The target was the transcription factor IWS1 from Saccharomyces cerevisiae.

Target sequence: DPFTDDLEQYLDEKILRLKDEMNIAAQLDIDTLNKRIETGDTSLIAMQKVKLLPKVVSVLSKANLADTILDNNLLQSVRIWLEPLPDGSLPSFEIQKSLFAALNDLPVKTEHLKESGLGRVVIFYTKSKRVEAQLARLAEKLIAEWTRPIIG

Starting minibinder sequence: MSRLKENPEEAELVRQFDEIMRANVMDPASWAEMDRIKERLPDQLADIALMRALDALDEALERRRR

Predicted structure:
């Protein structure tokens, strides 16, 4: 059905553009934090992920986009946003909270975790002393759901 | 920013952590030992070490898939 194929392509392109936007926002925030460290200028605030977050949450919340999100590996960008920086800095609490809430509603499978690298980052959130207990418990719930035995 | 060059005690703890990780990251006893070392590190360094161990575990599991 060519009309269905056109819609799928449009949605794929929408998700791929968001993936690129998320990766750019993450890199810009890394650049800002590095400059803050190098110059000691505490007025430099990493805000690019926070500014984009409402759009990310809006897209992740739409059940009709779940397959497109997972098939285009948008979870790779979610992993990047949640991942600690090389110096060990964590993303803002708002990013942590919003993205874990969104993940709770997605039908994530083992292949999606492998391709994105998200699983190991969510495990990190279950183990770090710097993560609030509420989020650590949500991370534990997600890991338990994702690792439930599957016959195959 | 790393303080390992300026703090030999923390550098030694990180080295011990990495040694246990490289020996057998899939062994639960190794994780118990790594957890004890993490408790002696500043939280930020502990998280860096934790991420390295999780990356190593992921690589080890990849080698074991059917």
């Amino acid at each position: 059905d060519p009309f269905t194929d056109d819609l799928e392509q449009y949605l794929d392109e929408k998700i791929l553009r968001l993936k690129d936007e998320m990766n750019i926002a993450a890199q810009l925030d890394i650049d800002t934090l590095n400059k803050r460290i190098e110059t000691g200028d505490t007025s430099l605030i990493a805000m690019q992920k926070v500014k984009l977050l409402p759009k990310v949450v809006s897209v992740l919340s739409k059940a009709n986009l779940a397959d497109t999100i997972l098939d285009n590996n948008l979870l790779q960008s979610v992993r990047i946003w949640l991942e600690p920086l090389p110096d060990g800095s964590l993303p803002s609490f708002e990013i942590q909270k919003s993205l874990f809430a969104a993940l709770n509603d997605l039908p994530v499978k083992t292949e999606h975790l492998k391709e994105s690298g998200l699983g190991r980052v969510v495990i990190f959130y279950t183990k770090s002393k710097r993560v609030e207990a509420q989020l650590a418990r949500l991370a534990e719930k997600l890991i338990a759901e994702w690792t439930r035995p599957i016959i195959g | 920013m790393s303080r390992l060059k300026e703090n030999p005690e923390e550098a030694e703890l990180v080295r011990q952590f990495d040694e246990i990780m490289r020996a057998n990251v899939m062994d639960p006893a190794s994780w118990a030992e790594m957890d004890r070392i993490k408790e002696r590190l500043p939280d930020q360094l502990a998280d860096i070490a934790l991420m390295r161990a999780l990356d190593a575990l992921d690589e080890a599991l990849e080698r074991r898939r059917r």

All structures and outcomes described here were predicted by computation, and none was measured in an experiment.

## Mutant 1: D55H, D58G

Two acidic residues on the binder's third helix were replaced. Asp55 had formed a salt bridge with target Arg120, and Asp58 had rested against the same arginine. Predicted binding affinity following D55H and D58G turned out higher.

His55 lay against target Arg120 and hydrogen-bonded to both it and Glu83, while Gly58 only grazed Arg120. Histidine can both donate and accept hydrogen bonds, which probably suited a site bearing both charges, although the two mutations were not separated. This mutant became the parent sequence.

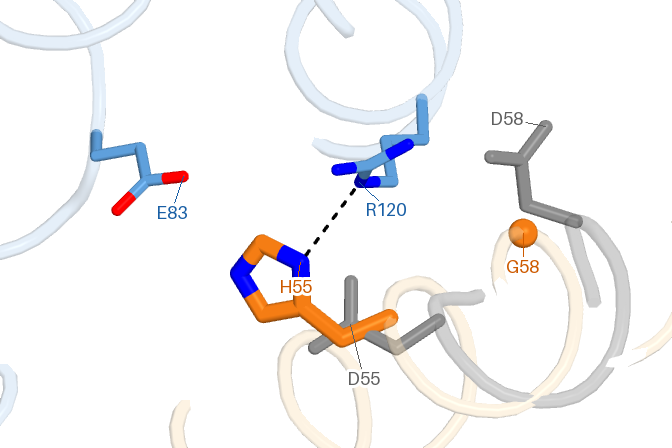
D55H and D58G, with the old side chains in gray, the new ones in orange, and target Glu83 and Arg120 in blue. These views use one predicted model apiece and draw its polar contacts as dashes; the description keeps to bonds found in a majority of the models.

## Mutant 2: D47E, L50V, L54F

All three original binder residues had touched target Phe124. Asp47 had also made a hydrogen bond to target Ser128 and a salt bridge with Arg130, while Leu50 had reached target Lys127 and Leu54 target Ile123. These mutations, applied to the parent sequence, yielded a much looser predicted binder.

No reliable bound structure emerged. A longer acid may have misplaced the polar bonds, or the reshaped hydrophobic side chains may have fitted poorly around Phe124.

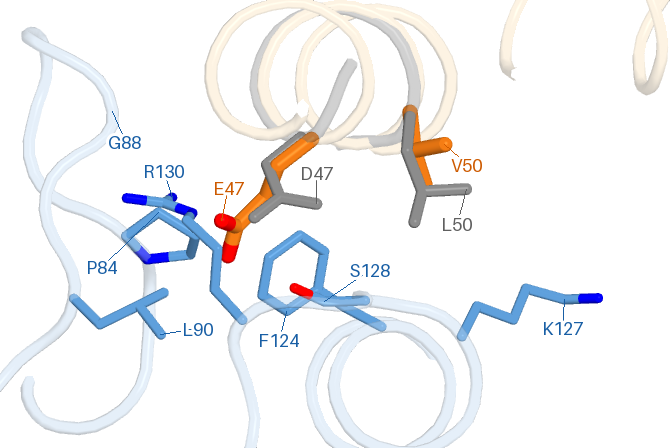
D47E and L50V, overlaid on the parent's pose, near target Phe124, Lys127, Ser128 and Arg130.

## Mutant 3: Q44M, D47S, M51I

Binder Gln44 had hydrogen-bonded to the backbone of target Asp87, Asp47 had held target Ser128 and Arg130, and Met51 had nestled against target Pro84, Val121 and Phe124. The predicted binding outlook for this mutant was strongly negative.

The binder could not be placed with confidence. Methionine lacks glutamine's amide, serine cannot form a salt bridge, and isoleucine is shorter and stiffer than methionine, so any of the three could have contributed.

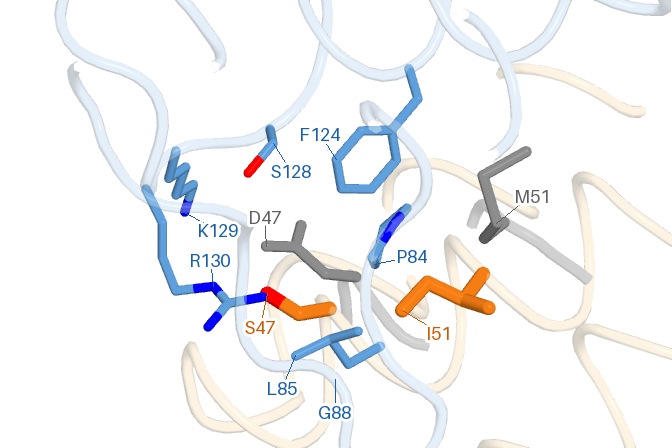
M51I and D47S, overlaid on the parent's pose, near target Pro84, Phe124, Ser128 and Arg130.

## Mutant 4: Q44L, H55F, R65M

Three polar binder residues became hydrophobic. Gln44 had bonded to target Asp87, His55 had bonded to target Glu83 and Arg120, and Arg65 had sat against the like-charged target Lys114. Computed affinity following these mutations turned out far lower.

The modelling settled on no clear complex. Any relief of repulsion at position 65 was probably outweighed by removing the hydrogen-bonding groups at 44 and 55.

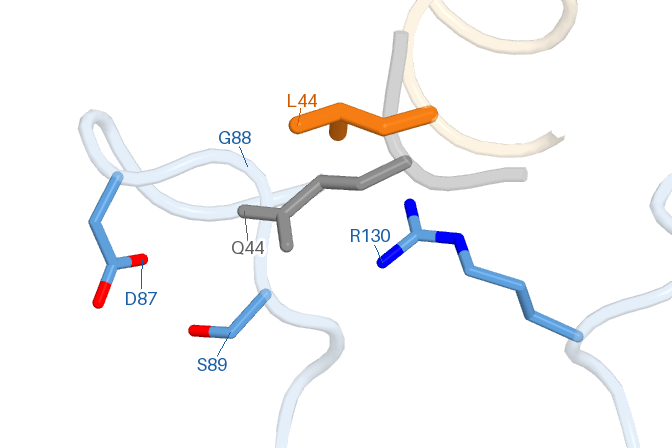
Q44L beside target Asp87, Gly88, Ser89 and Arg130.

## Mutant 5: D43E, I48H, R65E

In the parent sequence, Asp43 had touched target Lys129 and Arg130, Ile48 had covered target Gly88, and Arg65 had adjoined target Lys114. The three mutations yielded a binder expected to hold IWS1 far more loosely.

Its position on the target was uncertain, leaving no contacts to explain the loss. Glu65 should in principle have complemented the lysine, so one plausible cause was the polar histidine at a position that had offered an aliphatic surface to the target's loop.

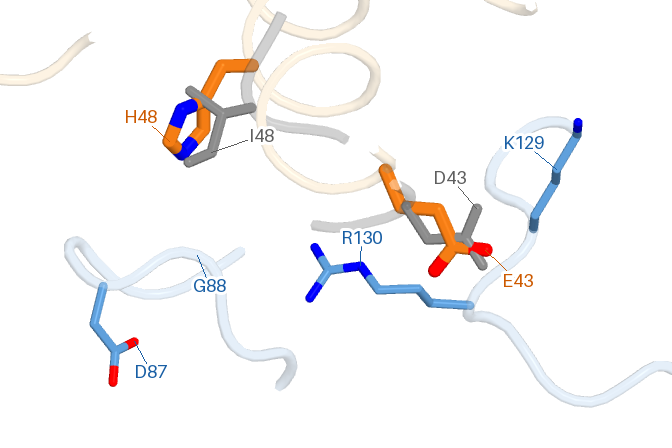
D43E and I48H with target Asp87, Gly88, Lys129 and Arg130.

## Mutant 6: Q44N, M51R, H55M

Binder Gln44 had bonded to the backbone of target Asp87, Met51 had occupied the patch formed by target Pro84, Val121 and Phe124, and His55 had linked target Glu83 and Arg120. The modelled outlook for binding was much poorer.

No dependable binding mode was found. Burying a charged arginine in a hydrophobic patch was probably costly, and Met55 could not have reproduced the histidine's hydrogen bonds.

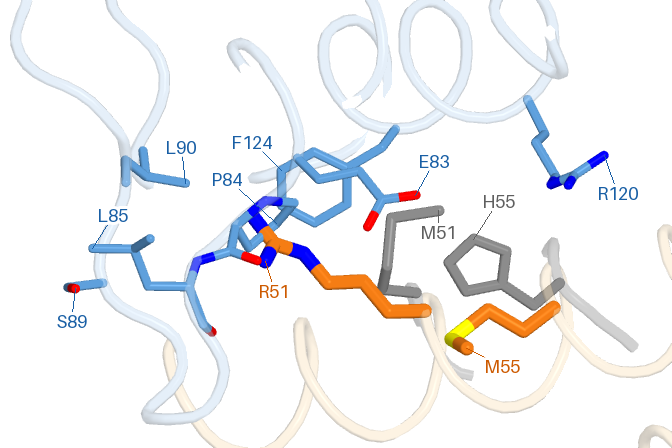
M51R and H55M, overlaid on the parent's pose, near target Glu83, Pro84, Arg120 and Phe124.

## Mutant 7: L50E, M51W

Binder Leu50 and Met51 had both pressed against target Phe124, with the leucine also touching target Lys127 and the methionine target Pro84 and Val121. Predicted affinity following L50E and M51W turned out much lower.

The complex was too uncertain to inspect. Glutamate might have paired with Lys127, but it offered less hydrophobic cover for Phe124, and tryptophan may have been too bulky for the methionine's place.

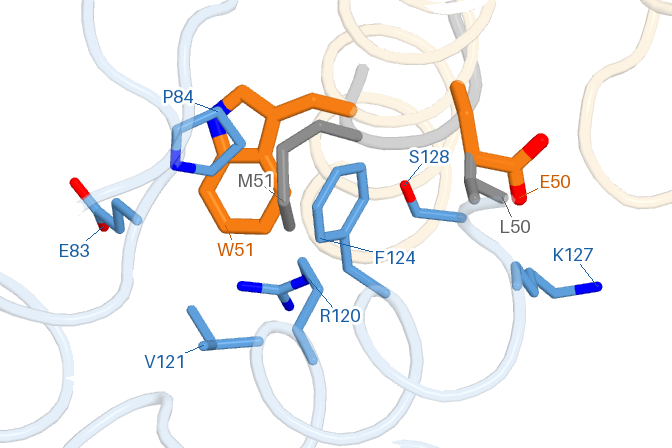
M51W and L50E with target Pro84, Val121, Phe124 and Lys127.

## Mutant 8: D43W, D47Q, R65E

Binder Asp43 had lain against target Lys129 and Arg130, Asp47 had paired with that arginine, and Arg65 had neighboured target Lys114. Applied together, the mutations yielded a far weaker binder in the prediction.

There was no trustworthy bound arrangement. Two negative charges had been removed beside a basic target loop, and the loss of the salt bridge at position 47 was a likely contributor.

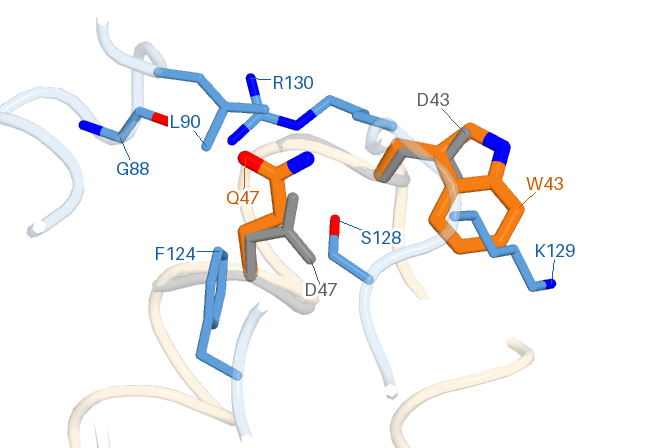
D47Q and D43W, overlaid on the parent's pose, near target Ser128, Lys129 and Arg130.

## Mutant 9: Q44S, D47S, M51A

Three binder side chains were shortened. Gln44 had reached target Asp87, Asp47 target Ser128 and Arg130, and Met51 the hydrophobic patch around target Val121. The computed binding outlook was strongly unfavorable.

The binder found no well-defined position. Small side chains were unlikely to clash, so the result suggested that at least some of the original contacts were needed to hold the complex together.

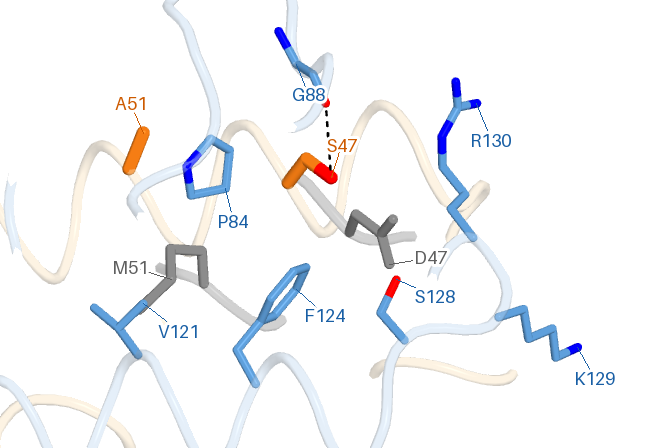
D47S and M51A with target Pro84, Val121, Phe124, Ser128 and Arg130.

## Mutant 10: D43E, Q44N, E59D

Each mutation kept its functional group and changed the side chain's length by one carbon. Binder Asp43 had touched target Lys129 and Arg130, Gln44 had contacted target Asp87, Gly88 and Arg130, and Glu59 had lacked a steady partner. Predicted affinity following these mutations turned out higher.

Glu43 still touched Arg130, and Asn44 retained the Gly88 contact and the hydrogen bond to the Asp87 backbone. Asp59 gained a salt bridge with target Arg120, as did the binder's unchanged Glu62. These new charge pairs were a plausible source of the gain, although no mutation was tested alone. All three were carried into the new parent sequence.

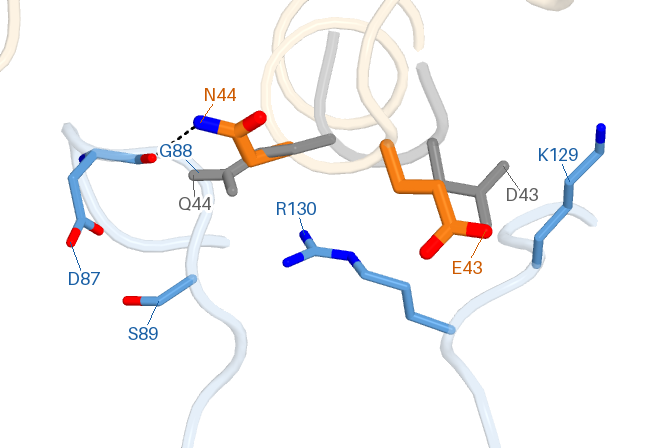
Q44N and D43E with target Asp87, Gly88, Lys129 and Arg130.

## Mutant 11: E39Q, D47W

Glu39, on the binder's second helix, had formed a salt bridge with target Lys129, and Asp47 had formed one with target Arg130. E39Q and D47W yielded a much looser modelled binder.

No convincing complex was obtained. Both charges were gone, and a large indole ring probably fitted badly where a compact carboxylate had sat among target Phe124, Ser128 and Arg130.

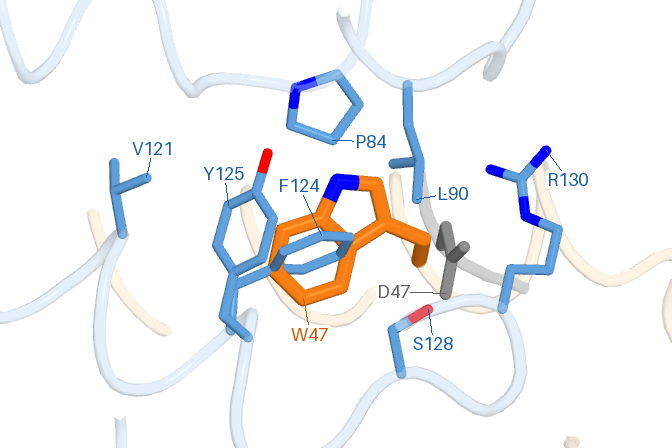
D47W, overlaid on the parent's pose, near target Phe124, Ser128 and Arg130.

## Mutant 12: N7T, I48L, R65A

Binder Ile48 had rested on target Gly88. Neither Asn7, in a binder loop, nor Arg65 made a lasting target contact in this parent. The predicted binding outlook for the combination was positive.

Leu48 touched target Pro86 as well as Gly88, while Thr7 and Ala65 had no steady partners. Moving the side chain's branch point outward may have improved the fit against the target loop, though indirect effects of the other two mutations remained possible. This mutant became the parent sequence.

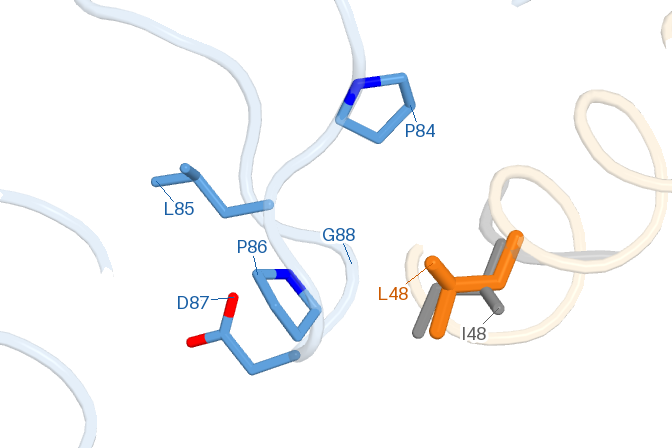
I48L beside the target segment from Pro84 to Gly88.

## Mutant 13: N44V, L48R

Binder Asn44 had hydrogen-bonded to the backbone of target Asp87, and Leu48 had spanned target Pro86 and Gly88. Modelled affinity following N44V and L48R turned out far lower.

Val44 touched target Gly88 and Arg130 but made no hydrogen bond, and Arg48 kept only the Gly88 contact. Losing two holds on the same loop probably accounted for the decline.

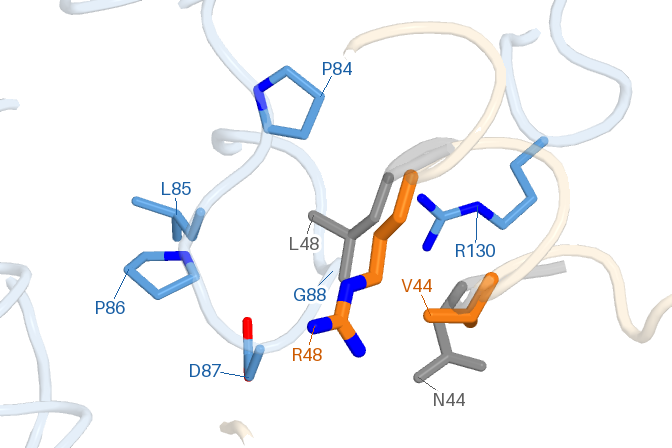
N44V and L48R with target Pro86, Asp87, Gly88 and Arg130.

## Mutant 14: L48I, L54T

Binder Leu48 had contacted target Pro86 and Gly88, and Leu54 had lain against Ile123 and Phe124 on a target helix. The two mutations yielded a binder predicted to be much looser.

Ile48 lost Pro86. Thr54 kept both hydrophobic neighbours and hydrogen-bonded to the backbone of target Arg120, while binder Trp31 and Leu50 gained contacts with target Lys127 and Ser128, respectively. However, binder His55 lost its hydrogen bonds to Arg120, and Met51 no longer touched that arginine. The new contacts apparently did not make up for those that disappeared.

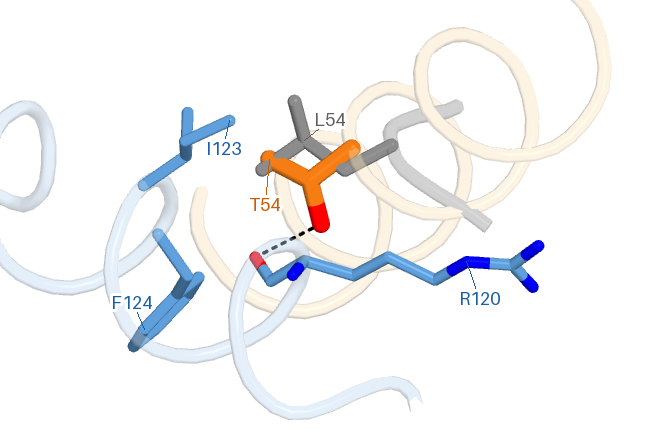
L54T with target Arg120, Ile123 and Phe124.

## Mutant 15: N44E, L50W, M51D

Binder Asn44 had bonded to target Asp87, Leu50 had touched target Phe124 and Lys127, and Met51 had sat among target Pro84, Arg120, Val121 and Phe124. The expected effect on binding was strongly negative.

The bound geometry could not be established. Asp51 would have brought a charge into a largely nonpolar site, Glu44 may have been repelled by Asp87, and Trp50 may have added crowding.

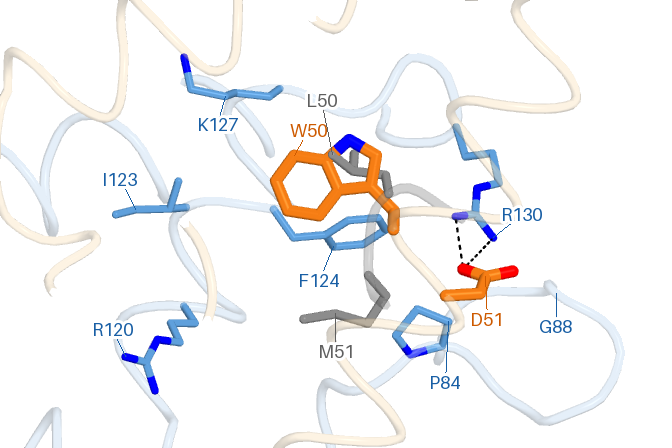
L50W and M51D with target Pro84, Arg120, Phe124 and Lys127.

## Mutant 16: E43Y, N44H, M51F

Three binder positions received aromatic rings. Glu43 had touched target Arg130, Asn44 had contacted target Asp87 and Gly88, and Met51 had filled the hydrophobic patch beside target Arg120. Computed affinity following these mutations turned out much lower.

Tyr43 lay against target Lys129 and Arg130, and His44 kept Gly88 but lacked the bond to Asp87. Phe51 stayed on the patch, touching target Glu83 instead of Arg120, and binder His55 lost its hydrogen bond to Glu83. The two missing hydrogen bonds offered a likely explanation.

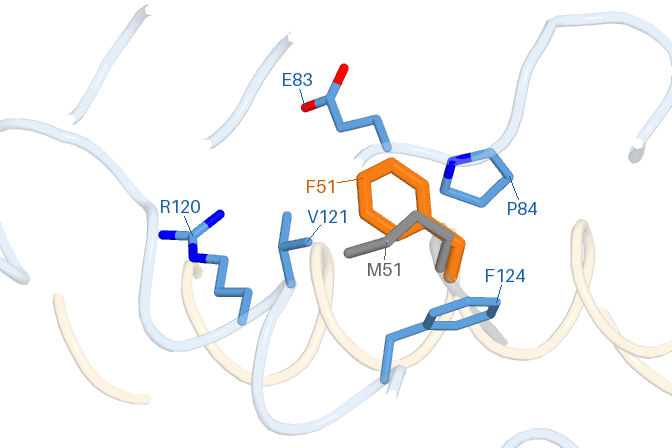
M51F with target Glu83, Pro84, Arg120, Val121 and Phe124.

## Mutant 17: L4V, L54Y

Leu4, in a binder loop, had touched target Asp87, and Leu54 had covered target Ile123 and Phe124. L4V and L54Y yielded a binder predicted to be about equivalent to the parent sequence.

Both new residues preserved these contacts, and Tyr54 also reached target Lys127. Position 54 therefore seemed to have room for an aromatic ring, without evident benefit. The parent sequence was retained.

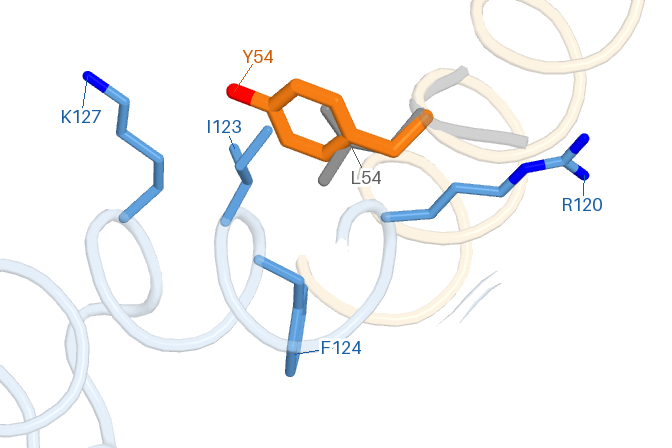
L54Y with target Arg120, Ile123, Phe124 and Lys127.

## Mutant 18: L4Y, M51F

Binder Leu4 had rested against target Asp87, and Met51 against target Pro84, Arg120, Val121 and Phe124. The predicted binding outlook for L4Y and M51F was strongly negative.

No reliable contacts could be read from the model. M51F had also been present in mutant 16, suggesting that a rigid ring suited this site less well than flexible methionine, although Tyr4 could have shared responsibility.

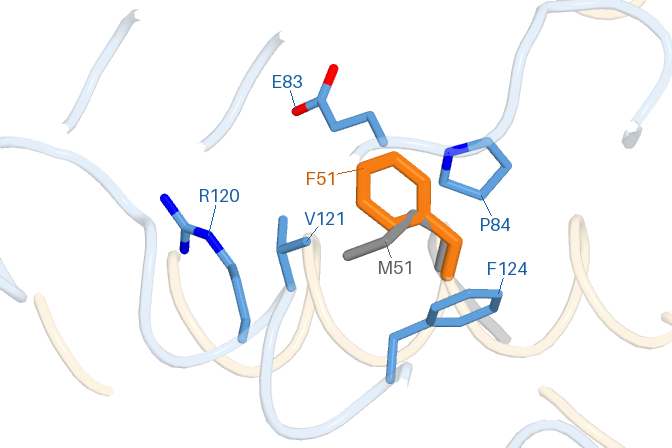
M51F among target Glu83, Pro84, Arg120, Val121 and Phe124.

## The final design and the target's preferences

Mutant 12 was the best design overall, with predicted binding far better than that of the starting sequence. It carried N7T, D43E, Q44N, I48L, D55H, D58G, E59D and R65A.

Final sequence: MSRLKETPEEAELVRQFDEIMRANVMDPASWAEMDRIKERLPENLADLALMRALHALGDALERRAR

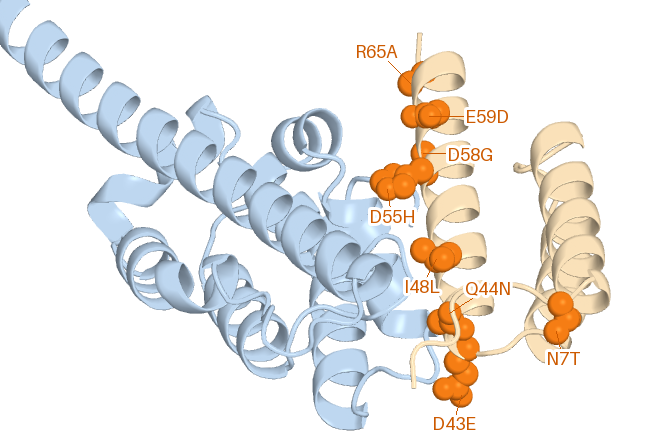
The whole final complex, with the target in pale blue, the binder in pale orange, and the side chains that differ from the start as orange spheres.

The predictions favored a binder whose third helix laid a hydrophobic centre over target Phe124, with polar anchors on either side. In that centre, flexible Met51 fitted against target Pro84, Val121 and Phe124, supported by leucines at 50 and 54. Tyrosine also appeared acceptable at 54. Leucine was the favored residue at 48, where it reached target Pro86 and Gly88.

On one side, the models favored a short acid at binder position 47 for target Ser128 and Arg130, and an amide at 44 for the backbone of target Asp87. Either aspartate or glutamate served at 43. On the other side, they favored histidine at 55 to link target Glu83 and Arg120, with acids at 59 and 62 pairing with that arginine.

The predictions argued against replacing binder Asp47, Leu50 or Met51, giving up the hydrogen bonds at 44 and 55, or placing polar residues at 48 or threonine at 54. Every mutant containing such a change fared far worse, although each also carried other mutations, so these preferences were inferred from combinations.